# Nanobody substitutions at a TlpA reductase surface

The nanobody covered a patch of loops and a neighbouring helix on a TlpA family protein disulfide reductase from Carboxylicivirga, where aromatic side chains lay among polar ones. All structures and outcomes described here were computed by a model, and none was measured.

Target sequence: MLAQEVENITISQLKERVAAGADTLYVINFWATWCHPCVEELPIFESDEVQQLGSNLKVLLVSLDFKSQKEKQLLPFLSKRQIKPEVVLLDERNPNEWIDKIDATWSGAIPATVVYHQKKKAFHEGEMDVPSLLELISNVQ

Starting nanobody: QVQLVESGGGLVQAGGSLRLSCAASGSISSIYLWGWYRQAPGKQRELVAAIDSLGGIEYADSVKGRFTLSRDNAKNTVYLQMNSLKPEDTAVYYCNVLTNGAYWGQGTQVTVSS

Backbone model:
Amino acid sequence: MLAQEVENITISQLKERVAAGADTLYVINFWATWCHPCVEELPIFESDEVQQLGSNLKVLLVSLDFKSQKEKQLLPFLSKRQIKPEVVLLDERNPNEWIDKIDATWSGAIPATVVYHQKKKAFHEGEMDVPSLLELISNVQ
Amino acid sequence: QVQLVESGGGLVQAGGSLRLSCAASGSISSIYLWGWYRQAPGKQRELVAAIDSLGGIEYADSVKGRFTLSRDNAKNTVYLQMNSLKPEDTAVYYCNVLTNGAYWGQGTQVTVSS
Repeated sequence: MLAQEVENITISQLKERVAAGADTLYVINFWATWCHPCVEELPIFESDEVQQLGSNLKVLLVSLDFKSQKEKQLLPFLSKRQIKPEVVLLDERNPNEWIDKIDATWSGAIPATVVYHQKKKAFHEGEMDVPSLLELISNVQ
Repeated sequence: QVQLVESGGGLVQAGGSLRLSCAASGSISSIYLWGWYRQAPGKQRELVAAIDSLGGIEYADSVKGRFTLSRDNAKNTVYLQMNSLKPEDTAVYYCNVLTNGAYWGQGTQVTVSS
């Protein structure tokens, strides 16, 4: 049985995890199974170029799928695609409050990626490729 | 950009029905998520109902069984059929669309009198 356990998480809990991570480079991607460009970009987070950044790298895929669709939509998708990075399901009630907690310039559209390292942050709204993800990461190193 | 026009709000007695419409126009490629939020005075905006591009629908527990969300892709319009309305449903209802960006309508008032 390879079904991934998916924790429900708030933005505050996400930020607490990042703050507790010391020297960890966090690459956090906001996505959903119903978002075609999100799904198309998922492989970049497991690319050789990104994985070569070292053992202090943590990729976290934050799903905006509905909680009611976790069992019949999200979990089967993760299993079929053999998604390896940790996936969590966003548990937030009010988008006007949590989107700004990630970045004030974020419209709420996905895909979107935020990277954190040693109190530095860089954010990107929109689809990425490997070179652009590496550039985003470079802004926090 | 994308424009959203809500309609169908108004004043109705408890037990009555209303049908909200949200029509999208402008630079739309694909709509991934389409739904309704509501905000009563002094309260936080809350999800009422939303539909994703795979046909998944979520309803707030407080409206389940009374409200029905539907989508007409040919008209780029989503509908919220609101039955068995209660005074607690009184709020401004906002349409929300996620496409190549996130967009909100201006809101339509729903008032349910006892």

Residues are numbered sequentially along each chain, not by an antibody scheme. Substituted residues always belong to the binder, and the residues they touch to the target. The starting nanobody was the first lead.

## CDR1 and CDR2 around target Trp34 and Phe66

The first variant put tyrosine in place of both Ile51 and Gly56, which grazed target Phe66, and leucine in place of Glu58, which lay against Phe66 and hydrogen-bonded to Ser68. Predicted binding was far weaker, and the model could not place the binder reliably. Leucine cannot make that hydrogen bond, and the added rings may have crowded the loop.

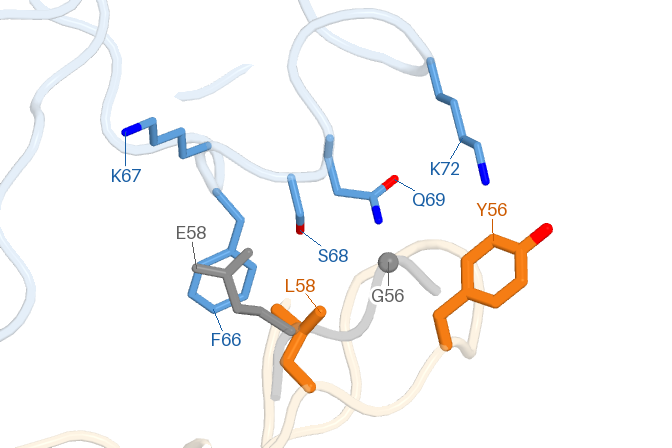
Leucine in place of Glu58 and tyrosine in place of Gly56 near target Phe66, Ser68 and Gln69, with old side chains gray, new ones orange and target residues blue. In every panel, a dashed line is a polar contact in that particular model; the text goes by what most predictions agree on, which may be fewer bonds.

The next variant had lysine in place of Ser30, asparagine in place of Tyr32 and Asp52, and aspartate in place of Glu58. Ser30 had no steady partner, Tyr32 covered target Trp34, Cys35 and Pro37, and the two acids hydrogen-bonded to Gln73 and Ser68, respectively. The result was a large predicted loss. No dependable structure emerged to explain it.

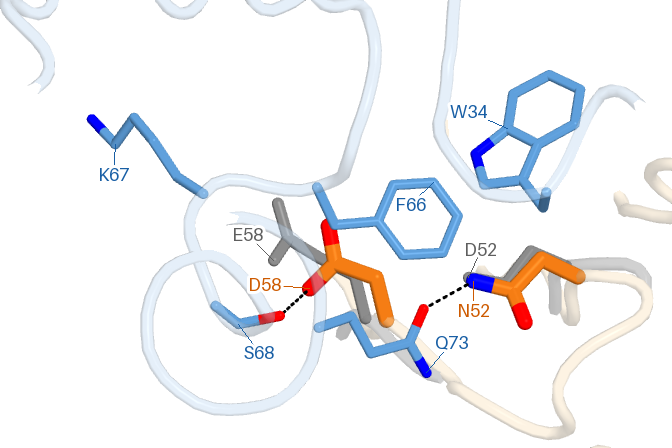
Asparagine in place of Asp52 and aspartate in place of Glu58 near target Trp34, Phe66, Ser68 and Gln73.

Histidine in place of Tyr32, over target Trp34, Cys35 and Pro37, was paired with alanine in place of Gly56, which brushed Phe66 and Gln69. The pair was expected to help, and this variant became the current lead. His32 kept the tyrosine's partners, while Ala56 settled against target Gln69. The added methyl may have improved the fit, although neither substitution was tested alone.

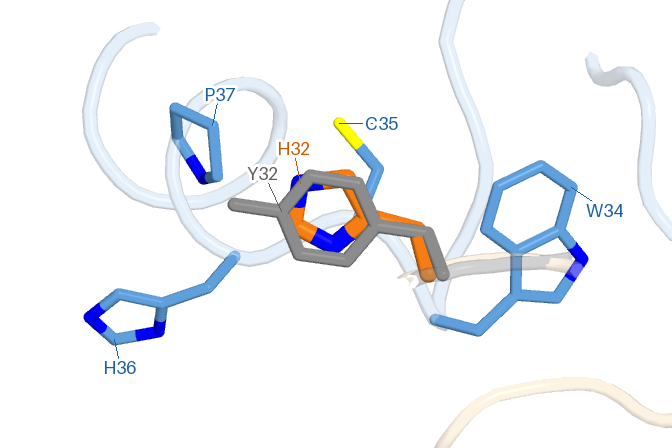
Histidine in place of Tyr32 beside target Trp34, Cys35 and Pro37.

Lysine in place of Leu54, tryptophan in place of Ala56 and phenylalanine in place of Leu98 followed. Both leucines had touched target Trp34, and the alanine Gln69. By the model, this variant was far less likely to bind than the current lead. Its placement was uncertain, possibly because three larger side chains did not fit together.

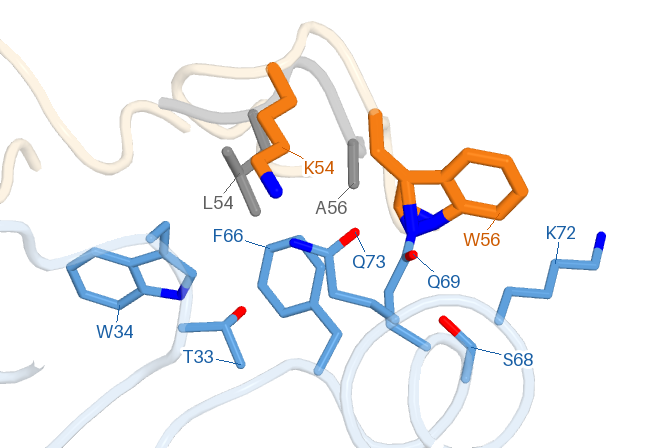
Tryptophan in place of Ala56 and lysine in place of Leu54 near target Trp34, Gln69 and Lys72.

Another variant carried asparagine in place of Asp52, which touched target Trp34 and Phe66 and bonded to Gln73, and serine in place of Ala102, which rested on Gly108. It was expected to be a much weaker binder. Asn52 retained only Trp34, Ser102 shifted to Ser107, and binder Gln44 lost a hydrogen bond to target Asn94, suggesting that the pair altered how the nanobody sat.

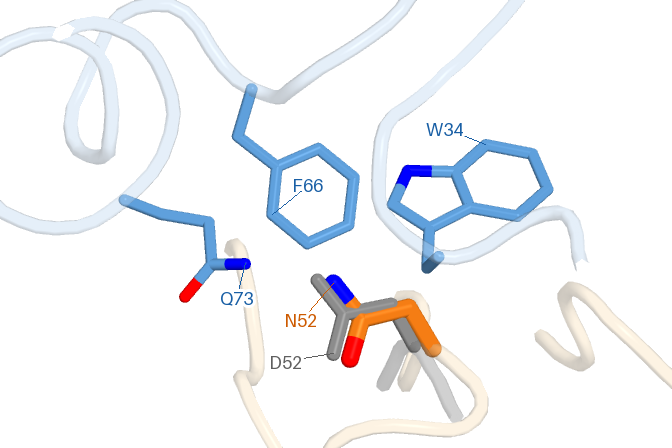
Asparagine in place of Asp52 beside target Trp34, Phe66 and Gln73.

## The three CDRs between target Trp34 and Ala109

Leucine in place of His32, glutamine in place of Asp52 and glycine in place of Leu98 changed three neighbours of target Trp34, alongside aspartate in place of Ala56 at Gln69. A large predicted loss followed, with no settled binding position. Glycine would remove hydrophobic cover from Trp34, which may have contributed.

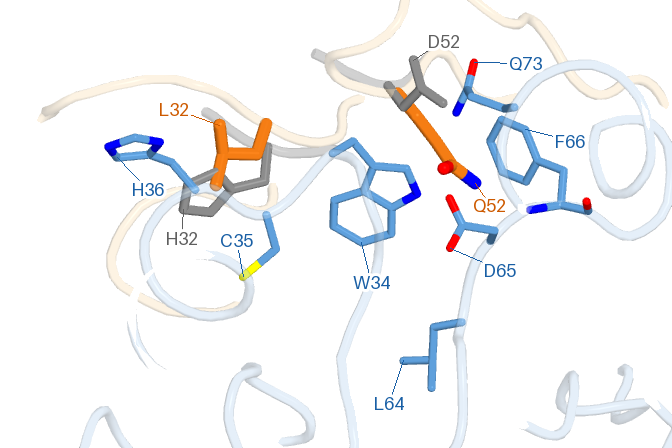
Leucine in place of His32 and glutamine in place of Asp52, overlaid on the lead's pose near target Trp34, Cys35 and Phe66.

The next set was tryptophan in place of His32, asparagine in place of Ala56, tyrosine in place of Leu98 and isoleucine in place of Asn100. His32 and Leu98 had flanked target Trp34, Ala56 met Gln69, and Asn100 skimmed Ala109. Predicted binding fell sharply. The complex was poorly defined, perhaps because larger rings competed for room around Trp34.

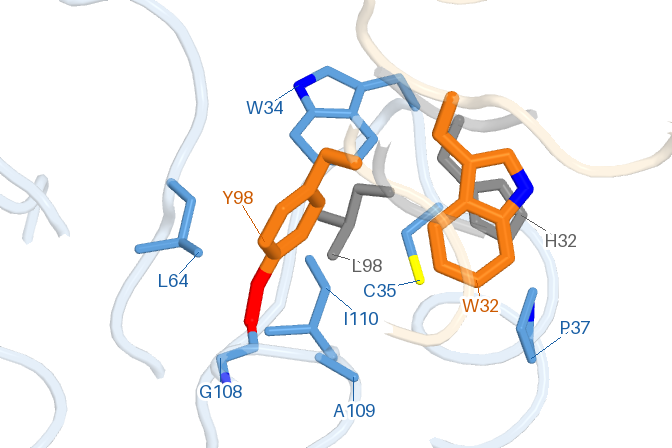
Tryptophan in place of His32 and tyrosine in place of Leu98 near target Trp34, Pro37 and Ile110.

Tryptophan in place of Leu33 came with tyrosine in place of Asp52, Leu54 and Ala102. The first three had contacted target Trp34, and the last Gly108. Together they were expected to hurt greatly. No reliable arrangement was found, and excess bulk was again a plausible cause.

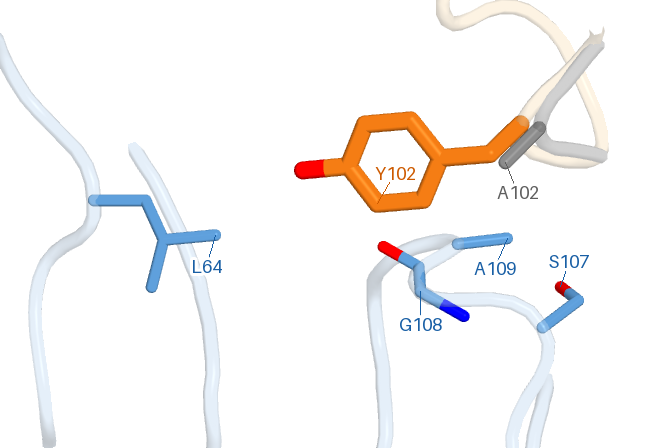
Tyrosine in place of Ala102, overlaid on the lead's pose near target Ser107, Gly108 and Ala109.

Asparagine in place of Asp52, the partner of target Gln73, was then combined with glutamate in place of Gly101, which lightly touched Ala109. The model rated this variant much less likely to bind and gave it no clear position. Losing glycine's flexibility may have disturbed CDR3.

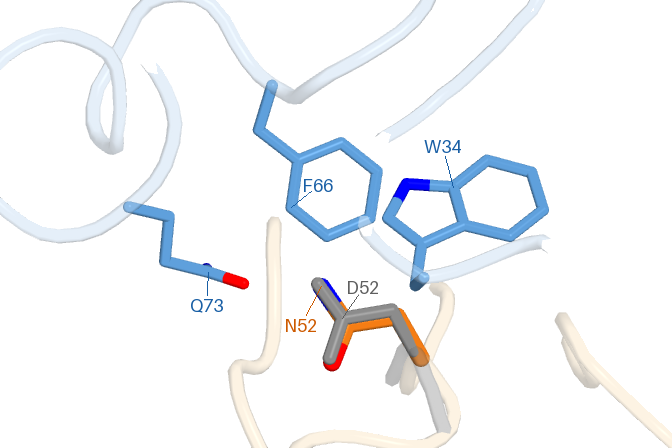
Asparagine in place of Asp52 near target Trp34, Phe66 and Gln73.

A further variant had serine in place of Ala56, against target Gln69, and phenylalanine in place of Gly101, beside Ala109. Predicted binding was far weaker. Ser56 kept Gln69 and gained a hydrogen bond to Gln73, but Phe101 found no steady partner and binder His32 lost target Pro37. A change in CDR3 shape may have outweighed the new bond.

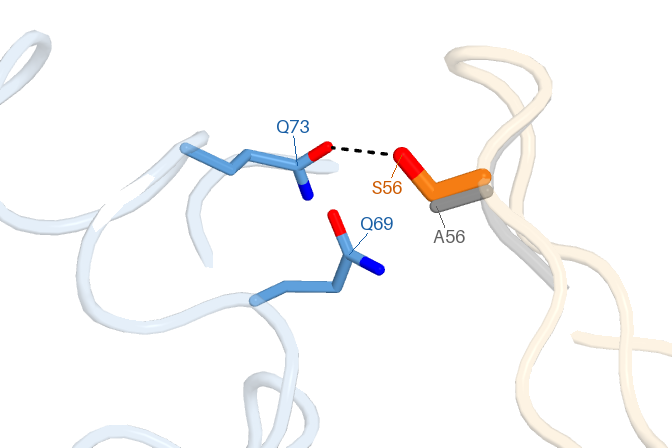
Serine in place of Ala56 beside target Gln69 and Gln73.

Tryptophan in place of both Asp52 and Ser53 was joined by phenylalanine in place of Leu98 and proline in place of Asn100. The first three had engaged target Trp34, Ser53 by a hydrogen bond to its backbone, while Asn100 grazed Ala109. The predicted loss was large and the geometry uncertain. Crowding or a stiffened CDR3 could have been responsible.

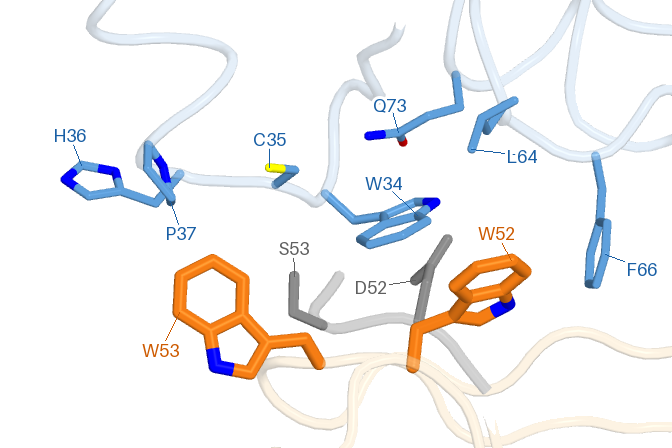
Tryptophan in place of Asp52 and Ser53 near target Trp34, His36 and Phe66.

Isoleucine in place of Ser53, bonded to the target Trp34 backbone, accompanied aspartate in place of Ala102, on Gly108. A much weaker binder was expected, and no trustworthy complex resulted. Removing the serine hydroxyl and pressing a charge against the target loop were both possible costs.

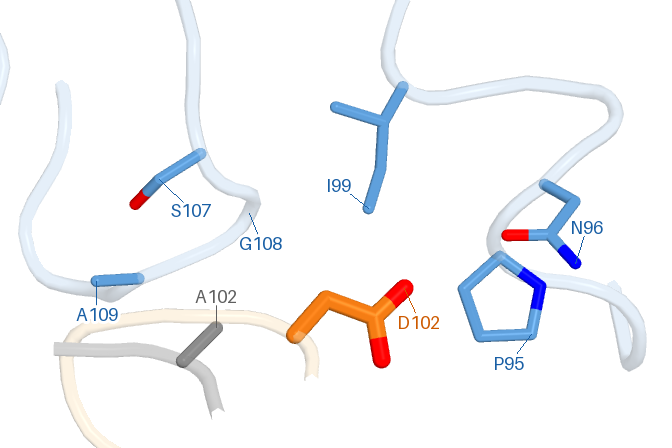
Aspartate in place of Ala102 near target Ile99, Ser107 and Gly108.

Glycine in place of Ser53 altered the same backbone partner, this time with asparagine in place of Ala56, at target Gln69. Predicted binding was weaker. Asn56 reached both Phe66 and Gln69, but Gly53 only brushed Trp34, consistent with a useful role for the serine's hydrogen bond.

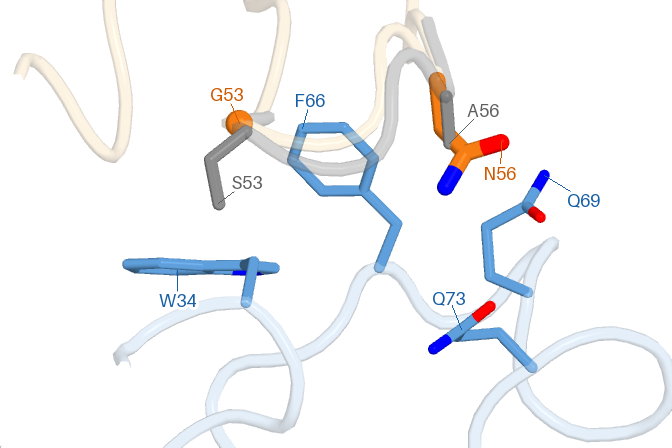
Asparagine in place of Ala56 and glycine in place of Ser53 near target Trp34, Phe66 and Gln69.

## The rim of the site, from target Cys35 to Ser107

The next variant introduced glutamate in place of Ser30, leucine in place of His32, threonine in place of Ile57 and serine in place of Ala102. Ser30 had lacked a steady contact, His32 covered target Trp34, Cys35 and Pro37, Ile57 grazed Phe66, and Ala102 met Gly108. A predicted gain made this the current lead. Leu32 kept the histidine's partners, Glu30 and Thr57 touched the target only lightly, and Ser102 hydrogen-bonded to the Ser107 backbone. That bond may have helped, though Ser102 and Leu32 had each appeared in a predicted loss.

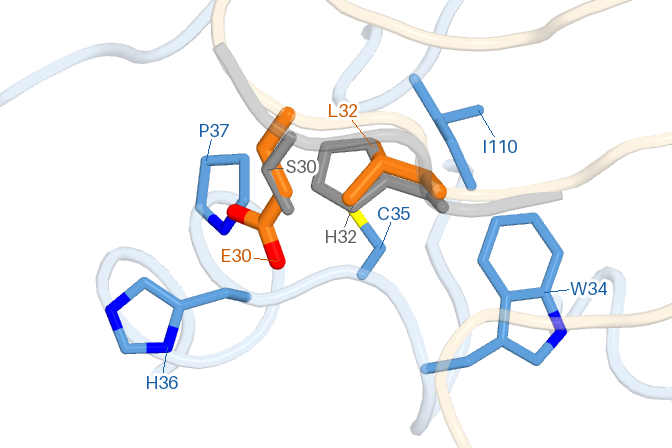
Leucine in place of His32 and glutamate in place of Ser30 near target Trp34, Cys35, His36 and Pro37.

Asparagine in place of Asp52, arginine in place of Ser53 and tyrosine in place of Leu98 changed partners of target Trp34, together with aspartate in place of Gly101, which skimmed Ser107 and Ala109. The set was expected to hurt severely, and the binder could not be placed with confidence. This echoed earlier predicted losses involving Ser53, Leu98 or Gly101, without isolating any of them.

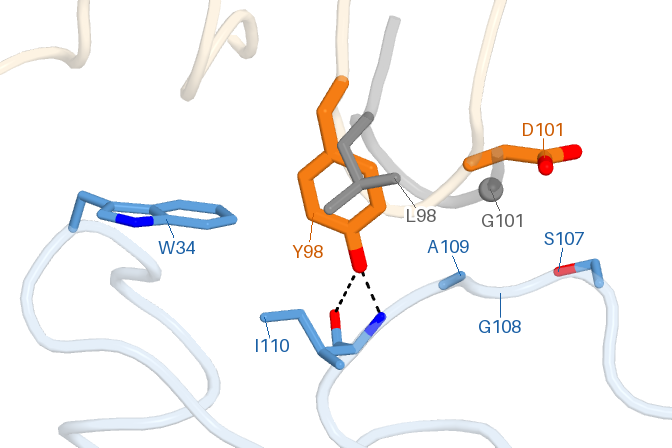
Tyrosine in place of Leu98 and aspartate in place of Gly101 near target Trp34, Ser107 and Ala109.

Asparagine in place of Asp52, aspartate in place of Glu58 and methionine in place of Ser102 replaced residues hydrogen-bonded to target Gln73, Ser68 and Ser107, respectively. Predicted binding was stronger, and the variant became the current lead.

Met102 lay against target Pro95 and Ile99 and made a backbone-to-backbone hydrogen bond with Ser107. Asp58 kept Phe66 and Ser68 and added a salt bridge to Arg93. Asn52 stayed on Trp34 and Phe66, although it and binder Leu54 lost Gln73. Binder Leu98 gained target Ile110, and binder Trp104 bonded to target Asn96. The hydrophobic contacts and charge pairing probably outweighed what was lost. Asn52 and Asp58 had earlier appeared together in a large predicted loss, which pointed toward methionine, but the backgrounds differed.

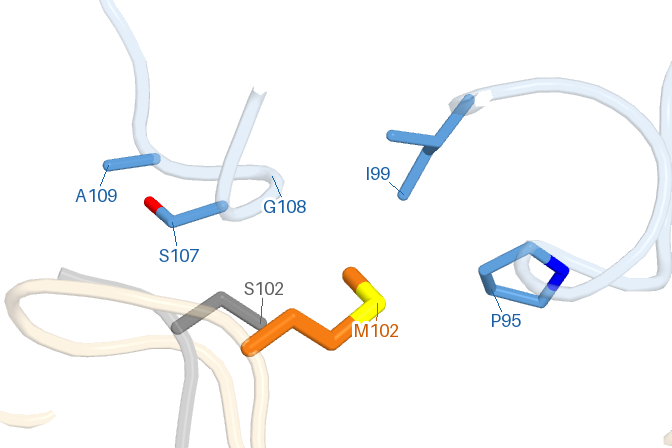
Methionine in place of Ser102 near target Pro95, Ile99 and Ser107.

Lysine in place of Asp58, the partner of target Arg93, was paired with threonine in place of Met102, which lay on Pro95 and Ile99. By the model, binding became far less likely, with no well-defined complex. Lysine would be expected to repel the arginine, and threonine probably lacked methionine's reach.

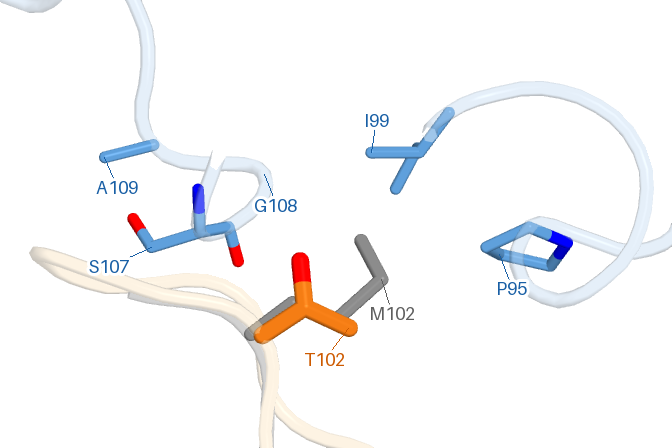
Threonine in place of Met102, overlaid on the lead's pose near target Pro95, Ile99 and Ser107.

Threonine in place of Leu32, asparagine in place of Leu33 and aspartate in place of Asn52 changed contacts with target Trp34, alongside leucine in place of Asp58, which bonded to Ser68 and Arg93. The predicted loss was large, and the binder's position was unresolved. Poorer hydrophobic cover of Trp34 and removal of the salt bridge were plausible causes.

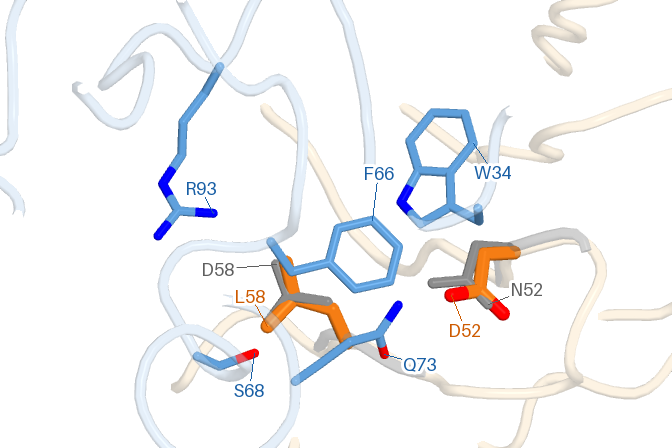
Leucine in place of Asp58 and aspartate in place of Asn52, overlaid on the lead's pose near target Trp34, Phe66, Ser68 and Arg93.

## The whole interface

The best design carried Glu30, Leu32, Asn52, Ala56, Thr57, Asp58 and Met102. Its interface was modelled with confidence, and it was expected to be a much stronger binder than the starting nanobody.

Final nanobody: QVQLVESGGGLVQAGGSLRLSCAASGSISEILLWGWYRQAPGKQRELVAAINSLGATDYADSVKGRFTLSRDNAKNTVYLQMNSLKPEDTAVYYCNVLTNGMYWGQGTQVTVSS

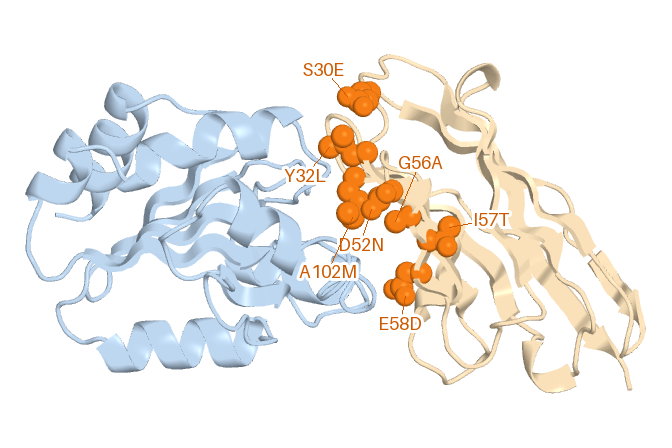
The final complex, with the target pale blue, the binder pale orange and side chains that differ from the start as orange spheres.

The predictions favored moderately sized side chains around target Trp34 and Phe66: leucine at binder positions 32, 33, 54 and 98, alanine at 50, and aspartate or asparagine at 52, depending on the accompanying substitutions. They also favored serine at 53 for the target Trp34 backbone, alanine at 56 against Gln69, and an acid at 58 for Ser68, with aspartate also reaching Arg93. At the target helix, the preferred design offered the long, flexible, nonpolar Met102 to Pro95 and Ile99, while framework Tyr37 and Trp104 also covered Pro95.

The predictions disfavored variants that added several bulky rings around target Trp34, removed the acid at binder position 58, or replaced binder Ser53, Leu98 or Gly101. Because every variant combined substitutions, these preferences for individual positions remained inferences.